Client: The target is a metal-binding protein from Pseudomonadota.

Target sequence: MKTMITTLFAALAGLQALAEPTPIDVYKTSTCGCCTAWMSHLGEEGFAPNGRDVEYDALTRFKQHSGVTPSLASCHTARIAGYVIEGHVPAQDIRRLLETRPEAIGLAVPQMPLGSPGMEMGDSRDAFDVLLIRADGSSEVFASYPAN

Starting binder: SKERRMRIIIKALKEIARLMKEEGNSDSFEFLLQNVNLSKEQKEILLKFKDDPDADVSDEELEKFSKKKLERTAIKFFAYYGLKGVFEKIMKEQ

Computed backbone of the complex, before any changes:
């Protein structure tokens, strides 16, 4: 009886650990609706987004200290597992980043391309790239999404 | 007409700028504007709305925009506020 109860408890704890979503801290201004929509996309994809409302100047400073240059900037800056995630990056690309763990600062989708996660407007989509941000500030294409 | 639709889009952008200013969030207007696909000159014209949502846009200034780029810029501002449906209604009345 004691062994069976211990085994059941361990199994339940294991199930809870397997079900725990990966946390992402998302820094944004309080009025950013597209940021909230992006966070919903992440939640649906198994992440645990935490919104952290900051003033505009604090967000700008956070981007600068995170290695996000003006050419890479979007409406929000997030952090996960030591990586920076700038803008409307699809969850599948974040997942691939975490699986491969390249030596990099993180990922960026500059600006707010129409049809990127959180920027959906009908069936329309801008072409956009997900960029890998290297430690030296250079970037390379990590994934590409064609216009439709 | 193309000019008429562009004037409606300008009016919509001015209303977003007014909303941001009333919320004490005018810096977000400038941030969004720096993060759209417009030329520096085009951004400077629209940046007038940050501090003065009633700022005028002359016919000469308006001619510097393409309707498509201006419309896509406005969509991004409305999407930022979660108001995509409102913008769609505004454009449908045309």
């Amino acid at each position: 009886m004691k062994t069976m109860i211990t085994t059941l408890f361990a199994a339940l704890a294991g199930l809870q650990a397997l079900a725990e979503p990966t946390p992402i801290d998302v820094y944004k201004t309080s009025t950013c609706g597209c940021c909230t929509a992006w966070m919903s996309h992440l939640g649906e994809e198994g992440f645990a987004p935490n919104g952290r409302d900051v003033e505009y100047d604090a967000l700008t400073r956070f981007k600068q200290h995170s290695g996000v240059t003006p050419s890479l900037a979007s409406c929000h800056t997030a952090r996960i597992a030591g990586y920076v995630i700038e803008g409307h990056v699809p969850a599948q690309d974040i997942r691939r980043l975490l699986e491969t763990r390249p030596e990099a600062i993180g990922l960026a989708v500059p600006q707010m391309p129409l049809g990127s996660p959180g920027m959906e407007m009908g069936d329309s989509r801008d072409a956009f790239d997900v960029l890998l941000i290297r430690a030296d500030g250079s970037s390379e294409v990590f994934a590409s999404y064609p216009a439709n | 007409s193309k000019e008429r639709r562009m004037r409606i889009i300008i009016k919509a952008l001015k209303e977003i700028a007014r909303l941001m200013k009333e919320e004490g969030n005018s810096d977000s207007f400038e941030f969004l504007l720096q993060n759209v696909n417009l030329s520096k000159e085009q951004k400077e014209i629209l940046l007038k709305f940050k501090d003065d949502p009633d700022a005028d846009v002359s016919d000469e200034e308006l001619e510097k925009f393409s309707k498509k780029k201006l419309e896509r810029t406005a969509i991004k501002f409305f999407a930022y506020y979660g108001l995509k449906g409102v913008f769609e209604k505004i454009m449908k009345e045309q």

Consultant: Every structure and binding outcome here comes from computation, not experiment.

Client: If we make E88A in the binder, do we lose affinity?

Consultant: No, predicted affinity holds. Glu88, in helix 6, rests against the target's Met121. Alanine gives up that contact, and the binder's Tyr80 stops leaning on the target's Thr31. Both contacts appear dispensable, and the baseline stays.

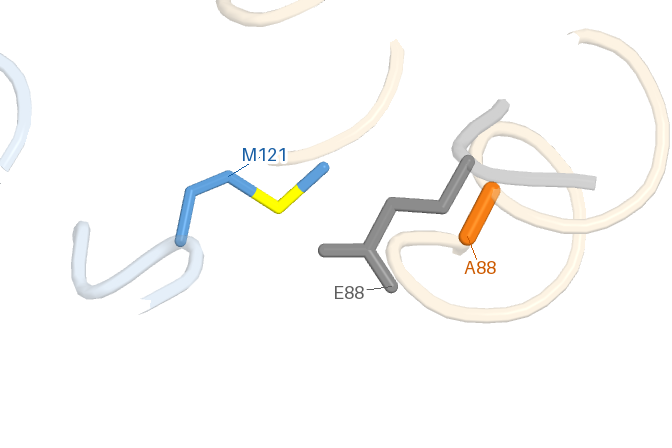
E88A beside the target's Met121, with the old side chain gray, the new one orange and target residues blue. In every panel, a dashed line is a polar contact in that particular model; the text goes by what most predictions agree on, which may be fewer bonds.

Client: After N25S, does the binder hold the target more or less tightly?

Consultant: Apparently neither; modelled binding is unchanged. The loop residue Asn25 hydrogen-bonds to the target's Thr31, while the shorter serine makes no lasting contact. That bond probably adds little. We keep Asn25.

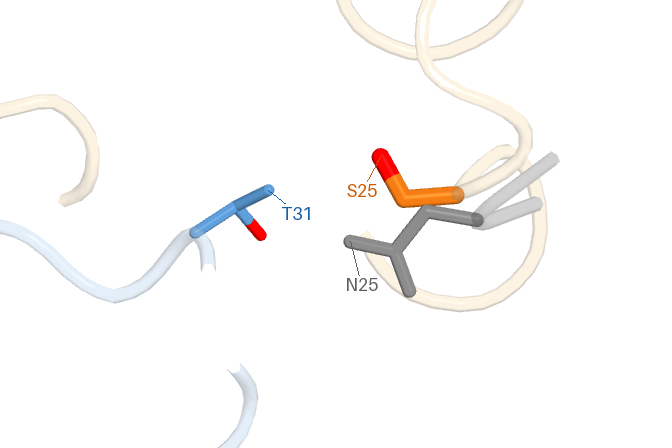
N25S near the target's Thr31.

Client: True or false: relative to the baseline, R72K/I75T would favor binding.

Consultant: False; predicted binding is unaffected. Both sit in helix 5. Lysine keeps arginine's positive charge, its salt bridge to the target's Asp126 and its contact with Leu114. Threonine, branched like isoleucine, still meets the target's Leu114 and Met121. Neither is carried forward from this round.

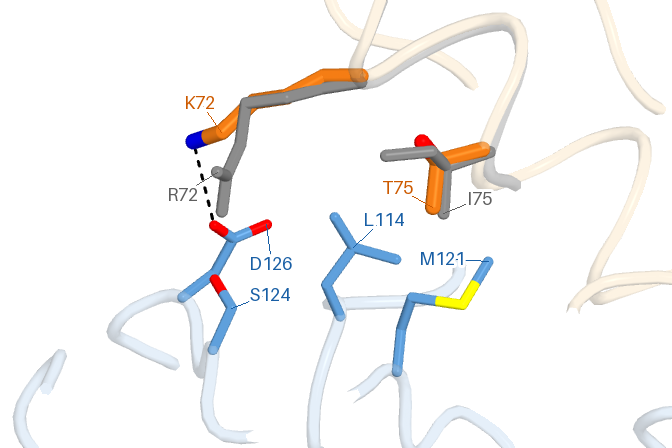
R72K/I75T with the target's Leu114, Met121, Ser124 and Asp126.

Client: True or false: K84P/E88I changes binding very little.

Consultant: True, as modelled. Lys84, in helix 6, lies against the target's Glu120 and hydrogen-bonds to its backbone. Proline cannot donate that bond and touches the target's Met121 instead, while Ile88 retains glutamate's contact with that methionine. Nonpolar contact may offset the lost bond. The baseline stands.

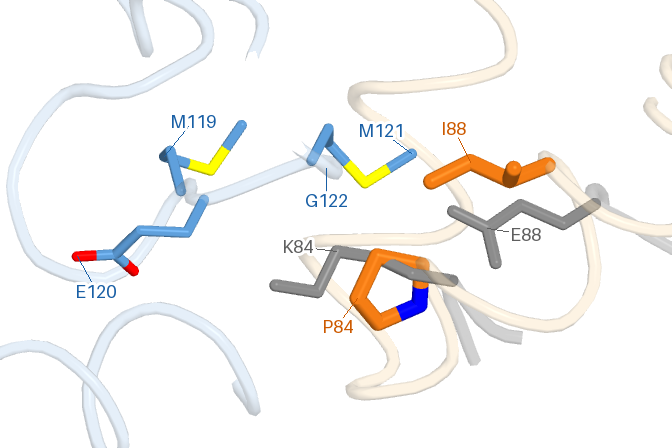
K84P/E88I with the target's Met119, Glu120, Met121 and Gly122.

Client: I'm thinking about Y80F/E88V. Is it worth it?

Consultant: Not for binding; no change is expected. Tyr80, in helix 5, hydrogen-bonds to the target's Thr29 and Thr31 and nestles against Thr31, Cys32 and Cys34. Phenylalanine, lacking the hydroxyl, keeps only the Cys32 contact and a backbone bond to Gly33. Val88 loses touch with the target's Met121. The hydroxyl seems optional, but we leave the baseline alone.

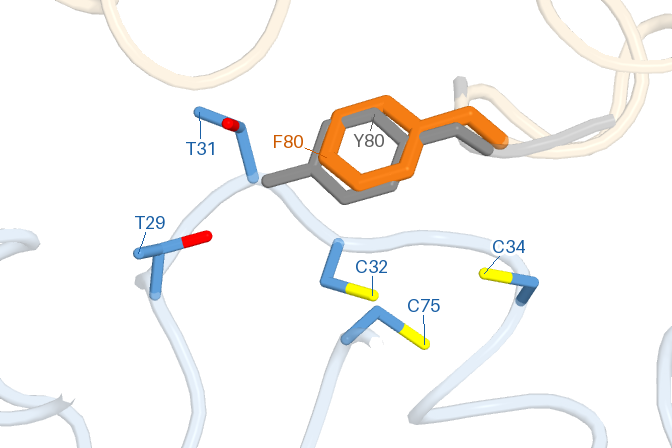
Y80F among the target's Thr29, Thr31, Cys32, Cys34 and Cys75.

Client: Does N35F cost us affinity?

Consultant: No, we gain it in the prediction. Asn35, in helix 2, reaches only the target's Gln111. Phenylalanine spreads across Ala73, Ser74, Cys75, Gln111 and Met112, and burying a large nonpolar ring there plausibly explains the gain. It comes despite binder residues Asn25, Phe31 and Leu32 losing their respective links to Thr31, Ser74 and Met112. N35F joins the baseline.

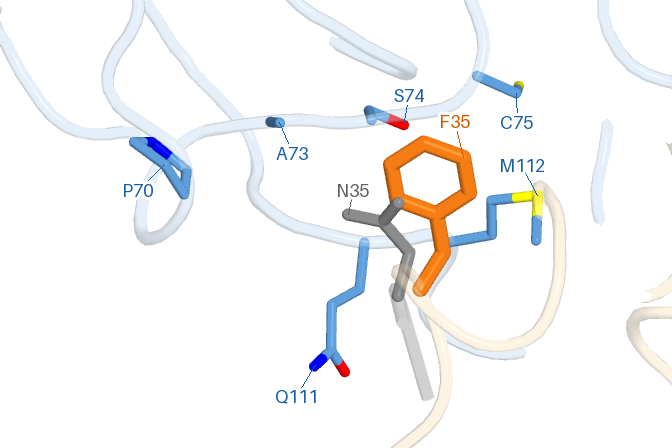
N35F with the target's Pro70, Ala73, Ser74, Cys75, Gln111 and Met112.

Client: After F35E, is binding tighter or looser?

Consultant: Far looser, the prediction says. Of the target patch that the ring covers, glutamate reaches only Gln111. It probably forfeits the nonpolar burial while bringing a charge to a surface poorly suited to one. Phe35 stays.

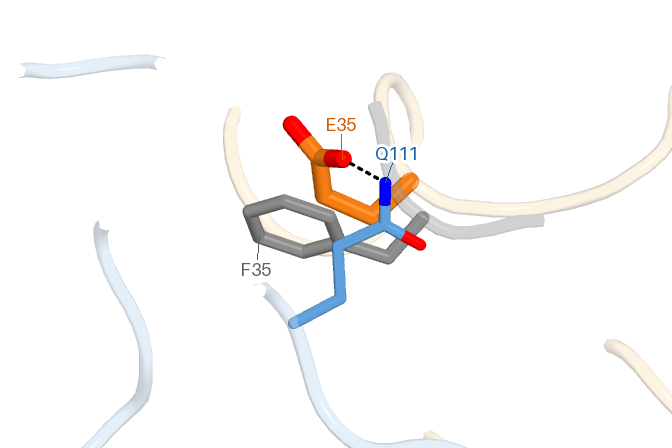
F35E near the target's Gln111, with the old binder laid onto the new pose.

Client: True or false: Q34N/F87W would favor binding.

Consultant: True, according to the predictions. Gln34, in helix 2, just grazes the target's Gln111, and asparagine makes no stable contact. In helix 6, Phe87 and its tryptophan replacement both merely brush the target's Met121. These contacts don't explain the gain, and neither substitution can be credited alone. Both enter the baseline.

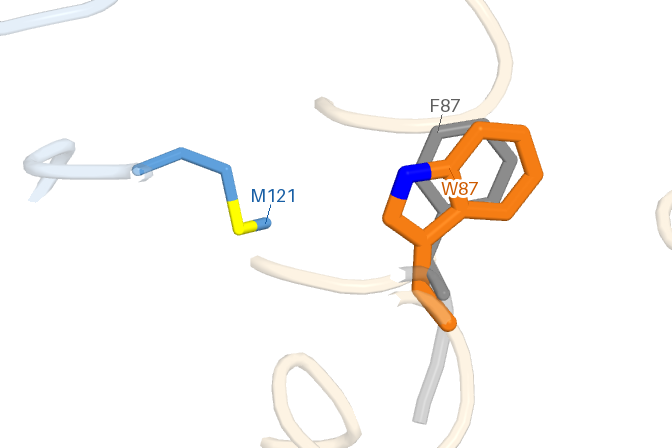
F87W beside the target's Met121.

Client: True or false: S28P makes little difference to binding.

Consultant: True, in the prediction. Ser28, in helix 2, has no consistent partner in this baseline. Proline settles against the target's Tyr56, but the binder's Glu88 loses contact with the target's Met121. The new contact brings no net benefit, so serine remains.

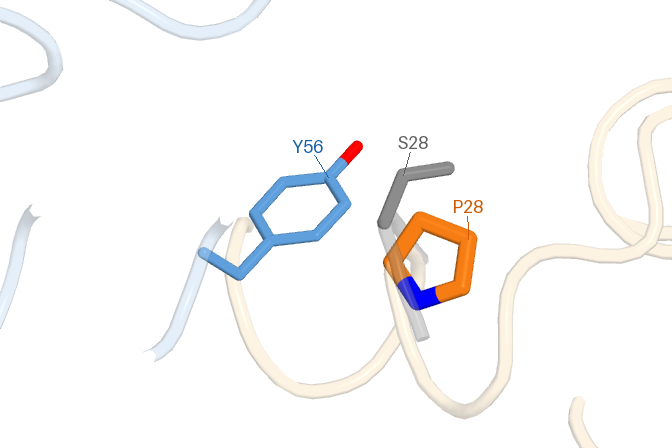
S28P beside the target's Tyr56.

Client: Would Y80M be worth making?

Consultant: Probably not; binding is predicted to fall. Tyr80 now hydrogen-bonds to the target's Thr29 and lies against Cys32, Cys34 and Cys75. Methionine keeps the Cys34 contact and the backbone bond to Gly33, and adds Met112, but loses the rest. The binder's Lys76 and Glu88 also let go of Met112 and Met121, respectively. Since phenylalanine is tolerated alongside E88V, I infer that the ring matters more than the hydroxyl. We keep Tyr80.

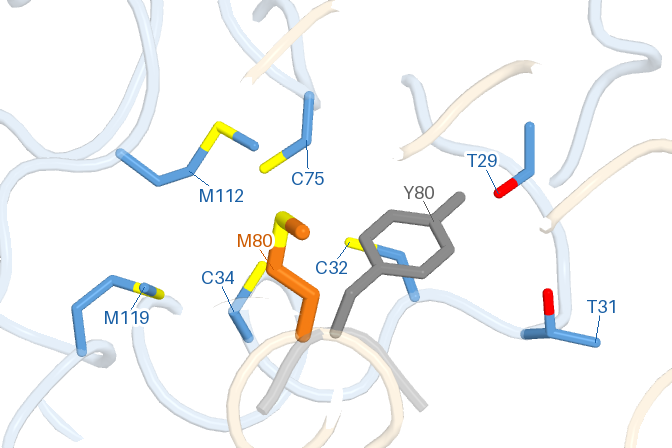
Y80M with the target's Thr29, Thr31, Cys32, Cys34, Cys75, Met112 and Met119.

Client: If we make A79L, does affinity drop?

Consultant: No, predicted affinity rises. Ala79, in helix 5, touches only the target's Met119. Leucine reaches Met121 too, and its backbone hydrogen-bonds to that of the target's Cys34. A larger hydrophobic side chain that is comfortable in a helix likely fits these flexible methionines better. A79L goes into the baseline.

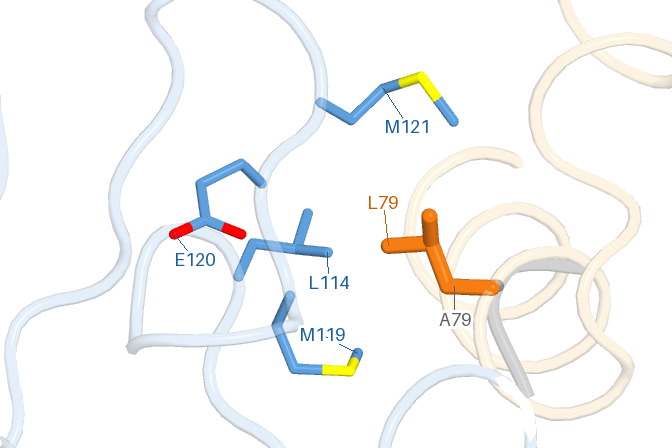
A79L with the target's Leu114, Met119, Glu120 and Met121.

Client: After L79P, does the binder bind more or less strongly?

Consultant: Much less strongly, as modelled. Proline keeps leucine's contacts with the target's Met119, Met121 and Cys34, but the binder's Lys76 and Arg72 lose their hold on the target's Leu114, and Glu88 leaves Met121. Proline lacks the backbone NH that helices rely on, so it may distort helix 5 and displace its neighbors. Leu79 is retained.

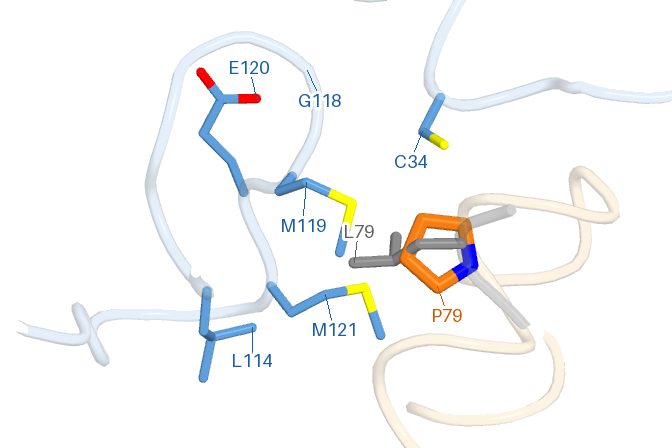
L79P with the target's Cys34, Leu114, Gly118, Met119, Glu120 and Met121.

Client: True or false: F31L/K76A would improve on the baseline.

Consultant: False; computed binding is about the same. In helix 2, Leu31 touches the target's Tyr56 as Phe31 does. In helix 5, Lys76 lies along the target's Met112, Leu114 and Met119 and forms a salt bridge with Asp126, whereas alanine only skims the methionines. Compensation is possible, since the binder's Arg72 gains contact with Asp126 and its Tyr80 bonds to and rests on the target's Thr31. Neither substitution is adopted.

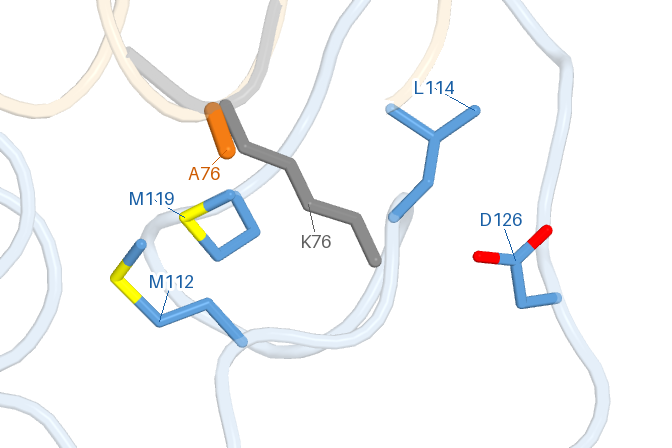
K76A with the target's Met112, Leu114, Met119 and Asp126.

Client: True or false: L32V/R72K leaves binding much as it is.

Consultant: False; predicted binding improves. In helix 2, the shorter Val32 weakens leucine's contact with the target's Met112, while Lys72 preserves arginine's contact with the target's Leu114 and salt bridge to Asp126. The gains lie elsewhere: the binder's Asn34 and Asn37 form backbone hydrogen bonds to the target's Gln111, and Tyr80 rests on Thr31. The binder may seat itself better, but R72K is neutral when paired with I75T, and neither substitution appears alone. Both join the baseline.

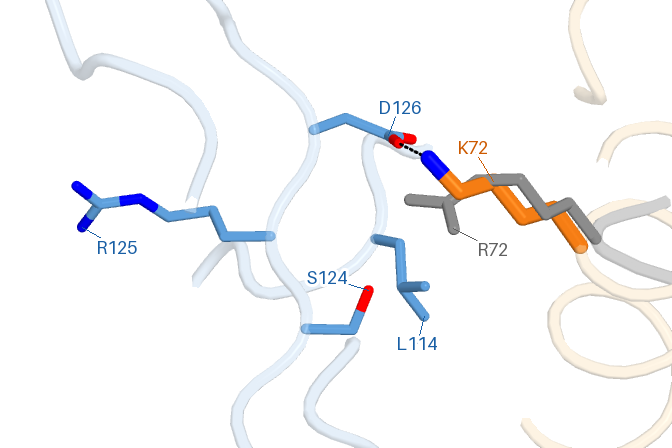
R72K with the target's Leu114, Ser124, Arg125 and Asp126.

Client: I'm considering N25Q/W87Y. Is it worthwhile?

Consultant: Not for binding, which is expected to stay level. Asn25 now only skirts the target's Thr31 and Tyr56, and the longer glutamine lies against Thr31. Tyr87 touches the target's Met121, as Trp87 does by now. The binder's Ser28 and Tyr80 gain hydrogen bonds to Thr31 and Leu79 reaches the target's Glu120, but Asn34 loses its bond to Gln111. The changes may cancel, and the baseline holds.

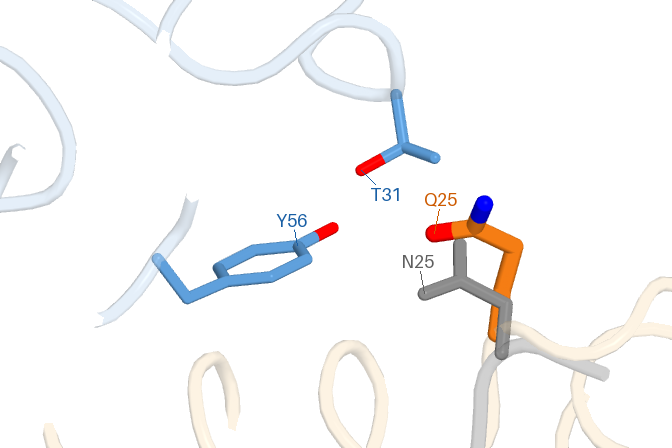
N25Q with the target's Thr31 and Tyr56.

Client: Which design comes out best overall?

Consultant: The one carrying L32V/Q34N/N35F/R72K/A79L/F87W. It is predicted to bind far better than the start, with a confidently modelled interface.

Final binder: SKERRMRIIIKALKEIARLMKEEGNSDSFEFVLNFVNLSKEQKEILLKFKDDPDADVSDEELEKFSKKKLEKTAIKFFLYYGLKGVWEKIMKEQ

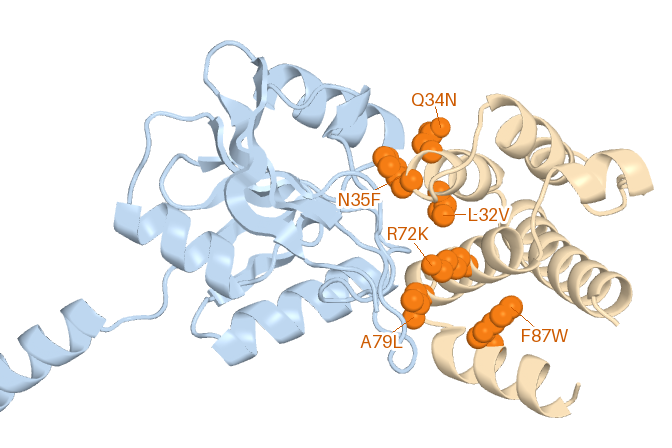
The final complex, with the target pale blue, the binder pale orange and side chains that differ from the start as orange spheres.

Client: So what does this target want from a binder?

Consultant: The predictions favor hydrophobic side chains at three binder positions. They want phenylalanine at 35, covering the target's Ala73 to Cys75, Gln111 and Met112; leucine at 79, against Met119 and Met121; and an aromatic ring at 80, beside Cys32 and Cys34.

Around these, the best model has lysines at binder positions 72 and 76 pairing with the target's Asp126, Ile75 against Leu114 and Met121, and Phe31 against Tyr56, though each tolerates a replacement within a paired substitution. Val32 with Lys72, and Asn34 with Trp87, are favored only as pairs. Binder positions 25, 28, 84 and 88 look permissive, and an added contact there need not help. The predictions argue against methionine at 80 and, most strongly, against glutamate at 35 and proline at 79.